A surface rich in glutamine and charged side chains poses an awkward chemical problem: a binder must cover the nonpolar carbon on offer while compensating the polar groups it withdraws from water. The site considered here, on Migration and invasion enhancer 1 from Nematocera, is of this kind, with a largely polar helical face lying beside a β-strand. The binder is a nanobody. All structures and effects on binding described here come from calculation, and none has been measured.

The target sequence is: MENEAGQVNQVRVDIEYCNVCNSKPQCLELSQLIQTRIPDAQVACKIGRRGSFEVQINDTLVHSKINSLAFPDYEAVVSNVIAARDGRPVTKVKEQPITECVVQ

The starting nanobody sequence is: ELQLVESGGGLVQAGGSLTVSCAASGRTSGIALMGWSRQAPGKERELVAGIHEDGRTFYADTVKGRFTISRDNAKNTLYLQMNSLKPEDTAMYYCAAYRAGPDGTFYPYWGQGTQVTVSG

This is the structural model for those sequences.
Amino acid sequence: MENEAGQVNQVRVDIEYCNVCNSKPQCLELSQLIQTRIPDAQVACKIGRRGSFEVQINDTLVHSKINSLAFPDYEAVVSNVIAARDGRPVTKVKEQPITECVVQ
Amino acid sequence: ELQLVESGGGLVQAGGSLTVSCAASGRTSGIALMGWSRQAPGKERELVAGIHEDGRTFYADTVKGRFTISRDNAKNTLYLQMNSLKPEDTAMYYCAAYRAGPDGTFYPYWGQGTQVTVSG
Repeated sequence: MENEAGQVNQVRVDIEYCNVCNSKPQCLELSQLIQTRIPDAQVACKIGRRGSFEVQINDTLVHSKINSLAFPDYEAVVSNVIAARDGRPVTKVKEQPITECVVQ
Repeated sequence: ELQLVESGGGLVQAGGSLTVSCAASGRTSGIALMGWSRQAPGKERELVAGIHEDGRTFYADTVKGRFTISRDNAKNTLYLQMNSLKPEDTAMYYCAAYRAGPDGTFYPYWGQGTQVTVSG
């Protein structure tokens, strides 16, 4: 948390991913996309549960691969990070289309 | 500390080619990902391409098939080869490096940028 003027514009994104599923590259790519668009956002990629890719923005879950069985739409995640930076509510993100799924 | 310096930008005619380079110096260990982004006047900065530590690459849809990212590990230099350039590719091109900390936090480092201008 910044010690600034009481307005929190800092956004924290925490991504739990499945290491055995080889999902670390997806986490890093999403992290780069987020930080390109929002340079001061903090993003963390942490190994977690099998089948996971769980995206939290300021401790609010916006996507669960465990529940949806799909990766999130990355631009929808970015839009939520922008909303959080601007003090607007975050919402659940849509899933990647099946034809856009990274085959690996 | 890690420093990134871009070079190779310039003016090029539509349909032409250009290579921009990024020299990394200082504390270069622990880089998980390097990449290029660009920002045109009045627009948001956008991702162009990235290259993972293991060499896997990825590209924005708008540049796939025209741009190639590569890295020379011996020289700590990142390259972006840009072919079939369009006026829409005009932008300041920024090199980035991303270091993963022990807690998984992903720290960005940016260069100052190199201007690419596509005329015609």

Residues are numbered sequentially along each chain, without an antibody numbering scheme. Each step edits the reference, meaning the best design so far, and is judged against it.

The first step puts tyrosine in place of Asp103 and phenylalanine in place of Gly104, both in CDR3. The aspartate only grazes target Ala44 and Lys46, while the glycine forms a backbone hydrogen bond with target Cys45. Predicted affinity is lower. That bond survives, but binder Phe106 loses its contacts with target Ser31 and Gln35, suggesting that the added bulk shifts the loop. Neither edit can be blamed individually.

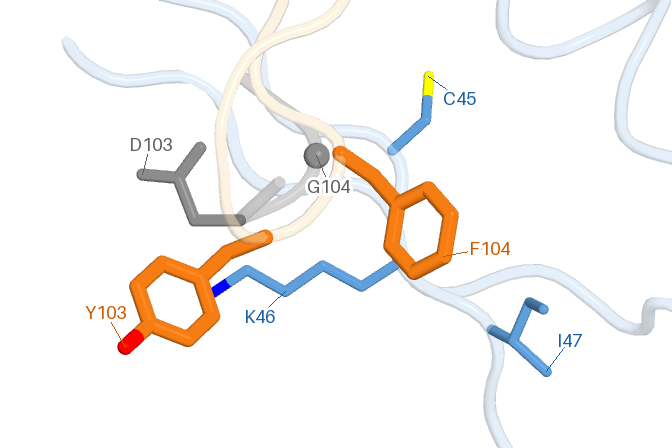
Tyrosine in place of Asp103 and phenylalanine in place of Gly104, with old side chains gray, new ones orange, and target Cys45, Lys46 and Ile47 blue. Here and below, any dashes link polar atoms that lie close in one sampled model; a bond that most other predictions lack is treated as absent in the text.

In CDR1, threonine is tried in place of Leu33, which rests against Leu28 and Gln32 of the target helix. The calculation disfavors the edit. Threonine reaches only the glutamine, and binder His52 also loses touch with target Leu28. A shorter, more polar side chain probably covers this hydrophobic spot less well.

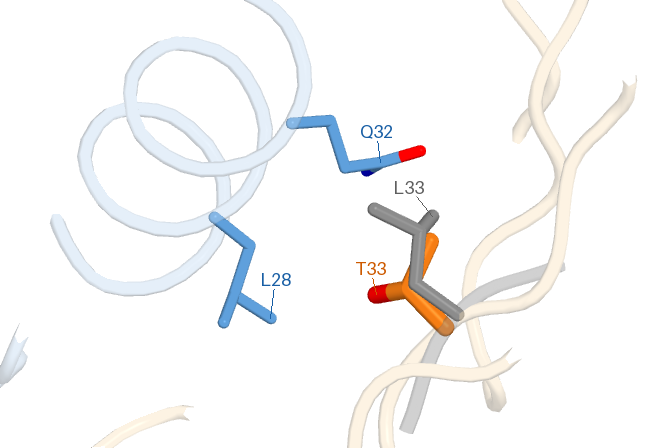
Threonine in place of binder Leu33, beside target Leu28 and Gln32.

Valine in place of Phe58 removes a CDR2 ring that lies against target Glu29 and Gln32. The edit is predicted to be neutral, and the reference stands. Valine keeps only the glutamate contact, so the ring's packing on the glutamine appears to contribute little.

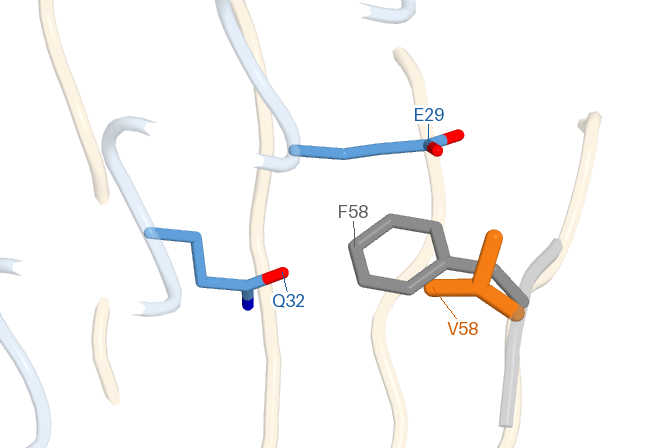
Valine in place of Phe58, with target Glu29 and Gln32.

The next step places phenylalanine in place of Tyr98, a CDR3 residue in contact with target Gln32. Predicted affinity is higher, and this variant becomes the reference. The ring now meets target Gln35 as well. Removing the hydroxyl plausibly spares the cost of burying a polar group while preserving the aromatic surface.

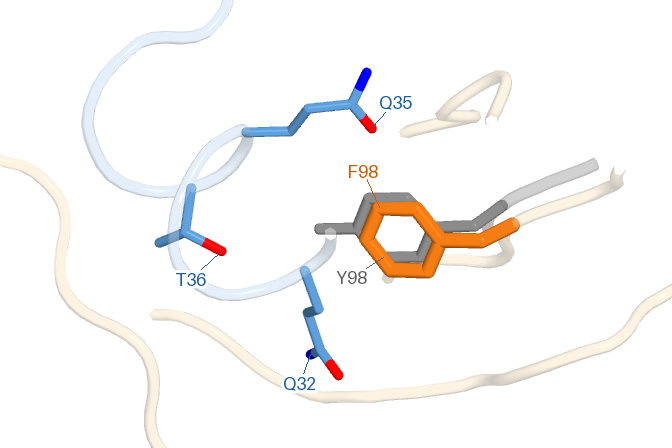
Phenylalanine in place of Tyr98, near target Gln32, Gln35 and Thr36.

Valine is then introduced in place of Gly104, whose backbone pairs with that of target Cys45. This is predicted to be deleterious. Valine finds target Ile47, but the backbone bond is lost. Together with the earlier phenylalanine variant, the result suggests that this part of the loop benefits from glycine's small size or conformational freedom.

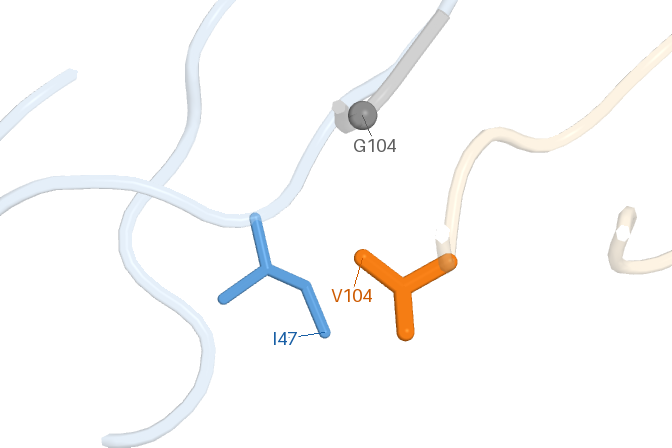
Valine in place of Gly104 near target Ile47, with the old binder superposed on the new pose.

Arginine in place of His52 alters a CDR2 residue that contacts target Pro25, Leu28 and Glu29 and hydrogen-bonds to the glutamate. Predicted affinity is far lower. Although its charge complements glutamate, arginine merely brushes target Pro25 and Glu29. The compact imidazole seems to provide a fit that a long, flexible cation cannot reproduce.

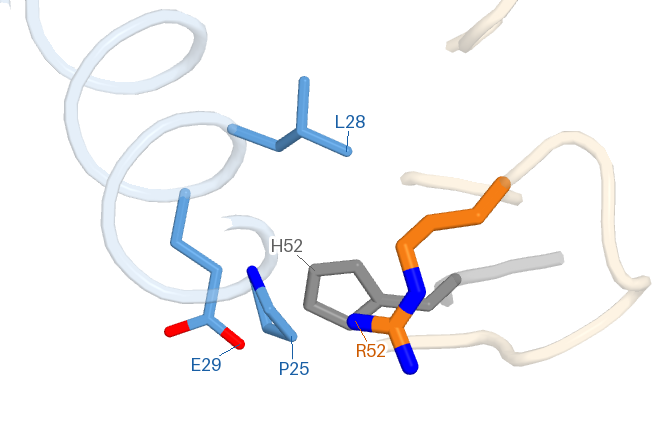
Arginine in place of His52, facing target Pro25, Leu28 and Glu29.

With tyrosine in place of Phe58, the ring lying on target Glu29 and Gln32 acquires a hydroxyl. The calculation shows no clear preference, and phenylalanine stays. Tyrosine exchanges packing on the glutamine for a hydrogen bond, and the backbone of binder Trp36 bonds to the same residue. These bonds may do little more than replace those made with water.

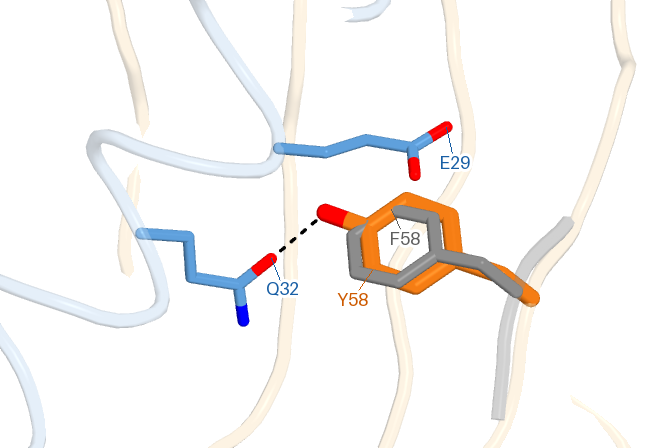
Tyrosine in place of Phe58, alongside target Glu29 and Gln32.

Another step puts tyrosine in place of Phe106. This CDR3 residue packs against target Leu28 and Ser31, while its backbone bonds to target Gln35 and Val43. The edit is predicted to be beneficial and is carried forward. Tyrosine keeps the leucine contact, packs along target Lys24 and hydrogen-bonds to it, and moves its backbone pairing to target Cys45. Binder Tyr107 now meets target Ala44, and binder Trp36 and Trp110 bond to target Gln32 and Gln35, respectively. The gain probably reflects this wider reseating as well as the hydroxyl itself.

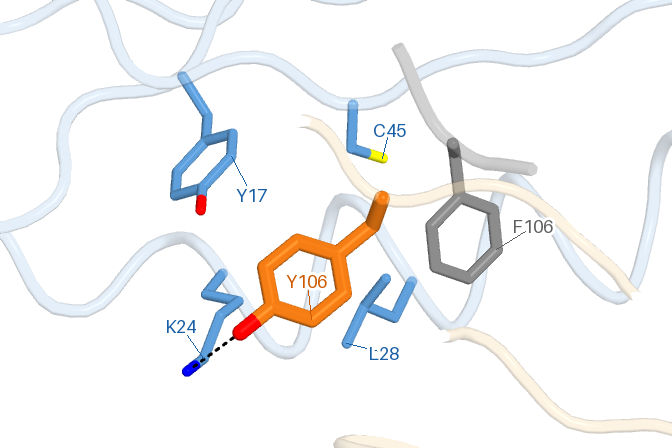
Tyrosine in place of Phe106 among target Tyr17, Lys24, Leu28 and Cys45, with the old binder superposed on the new pose.

Alanine in place of Leu33 is combined with serine in place of Gly35 in CDR1. In the current reference, the leucine touches target Leu28 and the glycine lies at the edge of contact with target Gln32. The pair is strongly disfavored by the calculation. Both new residues only skim the glutamine, and binder Trp36 and Ser37 lose their bonds to target Gln32 and Thr36. Lost hydrophobic cover and crowding by the serine could both contribute.

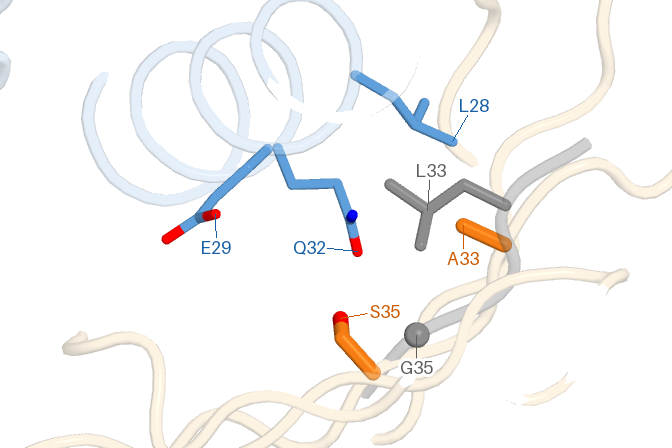
Alanine in place of binder Leu33 and serine in place of Gly35, near target Leu28, Glu29 and Gln32.

Tyrosine in place of Phe58 is examined again on the updated reference, where the ring still contacts target Glu29 and Gln32. Predicted affinity is essentially unchanged, and the edit is not retained. A hydrogen bond again replaces packing on the glutamine, apparently an even trade.

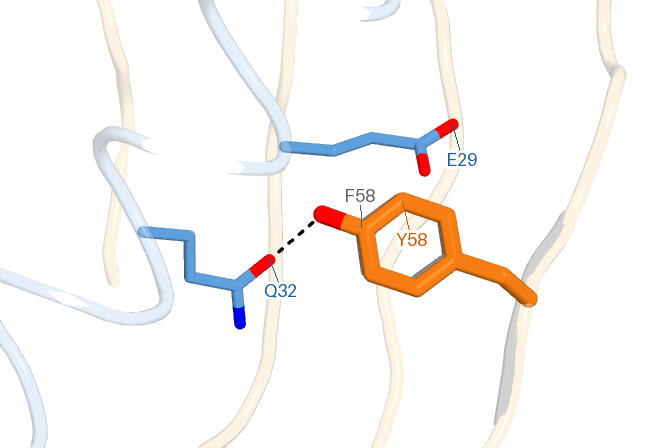
Tyrosine in place of Phe58, shown with target Glu29 and Gln32.

In CDR3, tryptophan in place of Thr105 accompanies phenylalanine in place of Pro108. The original residues sit against target Ala44 and Gln35, respectively. The combination is predicted to be highly deleterious. Tryptophan extends to target Asp14 and Lys46, and phenylalanine to target Gln32, yet binder Tyr106 loses its bond to target Lys24 and binder Trp36 its bond to the glutamine. The extra packing may come at the expense of the loop's seating.

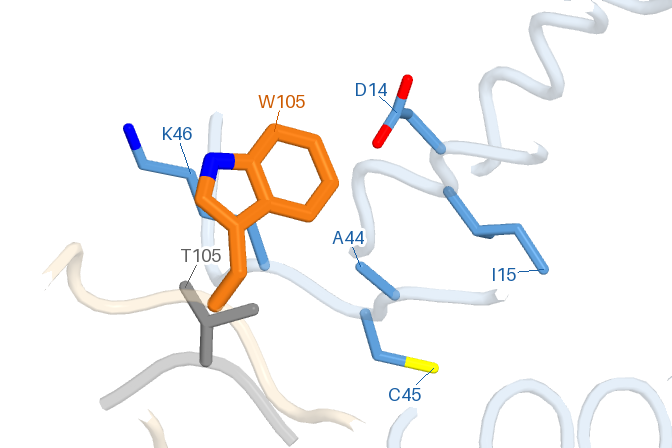
Tryptophan in place of Thr105, with target Asp14, Ala44, Cys45 and Lys46.

The following step sets tyrosine in place of Phe98 and valine in place of Thr105. The phenylalanine by now covers target Leu28, Ser31 and Gln32, and the threonine touches target Ala44. Predicted affinity is much lower. Tyrosine adds hydrogen bonds to the helix backbone and target Gln35, and valine reaches target Lys46, but binder Trp36 and Trp110 lose hydrogen bonds and binder Tyr107 leaves the strand. A penalty for the hydroxyl would agree with the earlier comparison at position 98, although valine may share responsibility.

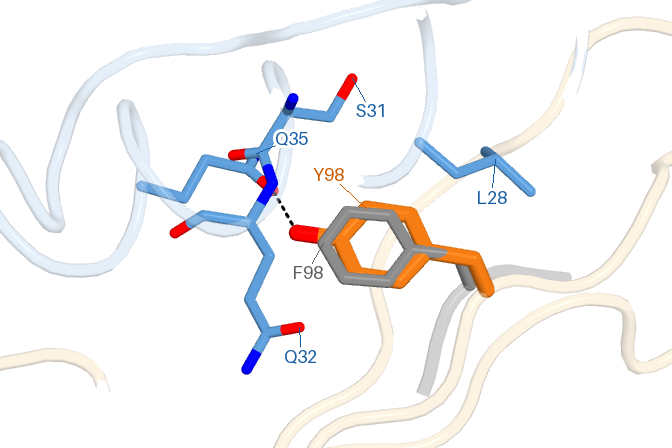
Tyrosine in place of Phe98, against target Leu28, Ser31, Gln32 and Gln35.

Tryptophan in place of Thr105 is next tested alone, at the contact with target Ala44. The calculation strongly disfavors it. The indole still touches the alanine, but binder Tyr106 loses its backbone pairing with target Cys45, binder Tyr107 its packing, and binder Trp36 its hydrogen bond. This edit therefore suffices for a large penalty, probably because its bulk hinders the loop's approach to the strand.

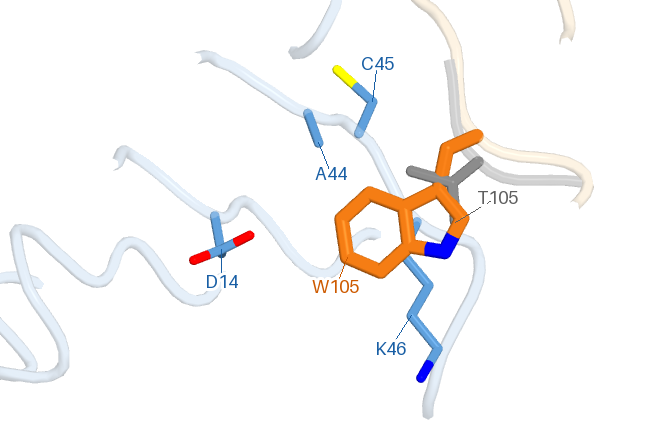
Tryptophan in place of Thr105, beside target Asp14, Ala44, Cys45 and Lys46.

Phenylalanine in place of Tyr106 is paired with alanine in place of Tyr107. The former tyrosine engages target Lys24, Leu28 and Cys45, and the latter target Ala44. The variant has lower predicted affinity. Phenylalanine resumes its starting contacts, including the backbone pairing with target Val43, while alanine makes no lasting contact and binder Ser37 releases target Thr36. This supports a role for the position 106 hydroxyl in setting the loop's register, but leaves the alanine's separate cost unknown.

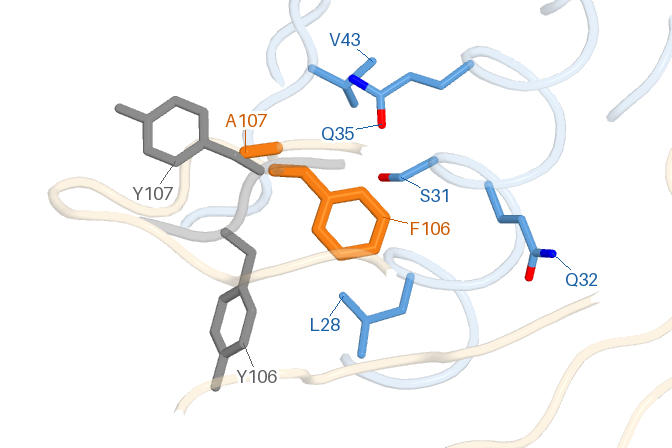
Phenylalanine in place of Tyr106 and alanine in place of Tyr107 near target Leu28, Ser31, Gln35 and Val43, with the old binder superposed on the new pose.

Histidine in place of Phe58 and threonine in place of Phe98 alter rings that together span target Leu28, Glu29, Ser31 and Gln32. The predicted effect is severely deleterious. Histidine retains the glutamate contact, whereas threonine scarcely reaches target Gln32 and Gln35, and the bonds from binder Trp36 and Ser37 disappear. Since position 58 tolerates other edits, losing the ring at 98 is the likelier cause, though it is not isolated.

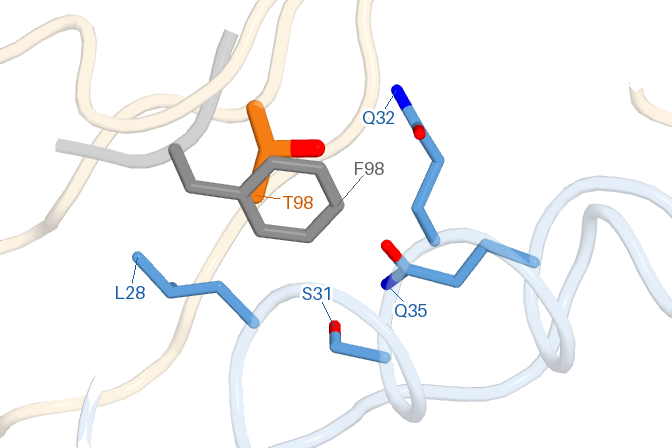
Threonine in place of Phe98, with target Leu28, Ser31, Gln32 and Gln35.

Glutamine in place of Arg99 comes with glycine in place of Pro108, both in CDR3. The arginine has no persistent partner on the target, and the proline leans on target Gln35. The calculation favors the pair, and both edits enter the reference. The new glutamine also lacks a partner, glycine only lightly touches target Gln35 and Val43, and binder Phe58 loses its packing on target Gln32. These contacts do not explain the gain, and neither edit can be credited alone.

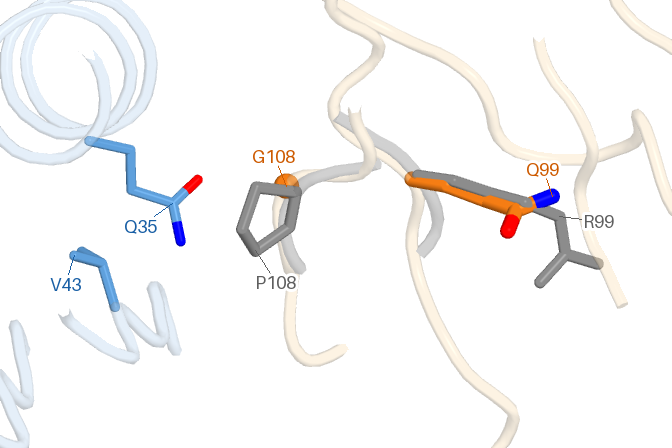
Glutamine in place of Arg99 and glycine in place of Pro108, with target Gln35 and Val43.

Asparagine is introduced in place of Phe98, which covers target Leu28, Ser31 and Gln32, along with glycine in place of Tyr107, which lies on target Ala44. Predicted affinity is lower. Asparagine keeps the leucine contact and hydrogen-bonds to the serine and glutamine, while glycine just grazes target Val43. Binder Trp36, Leu47 and Ala49 all lose contacts with target Gln32. The new polar bonds apparently fail to compensate for the missing rings and framework contacts.

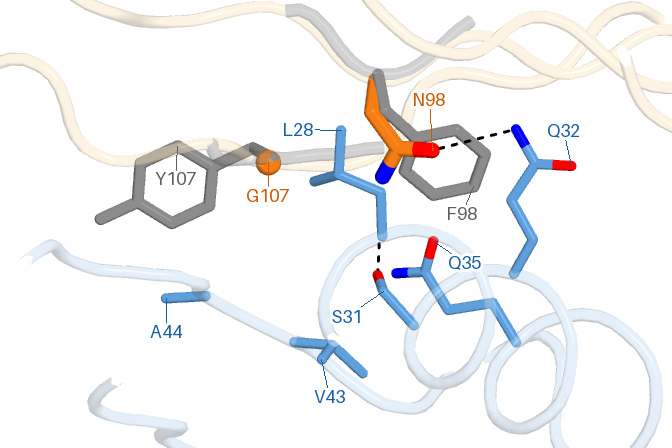
Asparagine in place of Phe98 and glycine in place of Tyr107, near target Leu28, Ser31, Gln32, Val43 and Ala44.

Glutamine in place of Glu53 removes the charge from a CDR2 residue that forms a salt bridge with target Lys24. The edit is predicted to be neutral and is not adopted. Glutamine makes no stable contact, so the bridge seems to be worth little, as is common for ion pairs accessible to water.

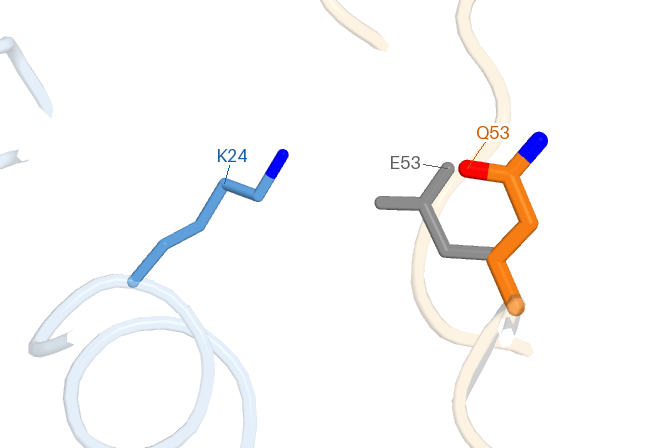
Glutamine in place of Glu53, with target Lys24.

The best design overall carries phenylalanine in place of Tyr98, glutamine in place of Arg99, tyrosine in place of Phe106 and glycine in place of Pro108. Its predicted affinity is far higher than that of the starting nanobody, and its interface is modelled with confidence.

Its sequence is: ELQLVESGGGLVQAGGSLTVSCAASGRTSGIALMGWSRQAPGKERELVAGIHEDGRTFYADTVKGRFTISRDNAKNTLYLQMNSLKPEDTAMYYCAAFQAGPDGTYYGYWGQGTQVTVSG

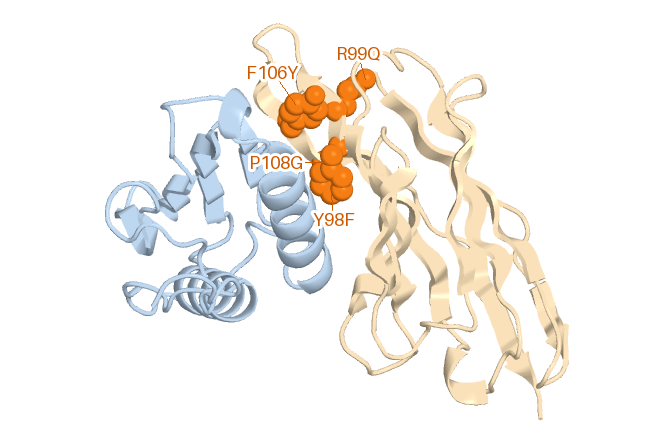
The whole final complex, with the target pale blue, the binder pale orange and the side chains that differ from the start as orange spheres.

For this target, the predictions favor a binder that covers the helix around target Leu28 while laying CDR3 along the neighboring strand. On the binder, that means leucine at 33, an aromatic ring without a hydroxyl at 98, and tyrosine at 106 to reach target Lys24 while its backbone pairs with target Cys45. Histidine is preferred to arginine at 52, opposite target Pro25 and Glu29. Small residues suit 104 and 105, and glutamine at 99 with glycine at 108 is favored as a pair. The modelled interface also draws on the framework, which no edit tests directly: binder Trp36, Leu47 and Ala49 meet target Gln32, binder Ser37, Arg45 and Trp110 gather around target Thr36, and binder Glu44 forms a salt bridge with target Arg37.

Binder positions 53 and 58 tolerate the single edits tried. The predictions argue against adding bulk beside the strand, trimming the hydrophobic side chains over the helix, and making position 98 polar, even where an edit creates new contacts or hydrogen bonds.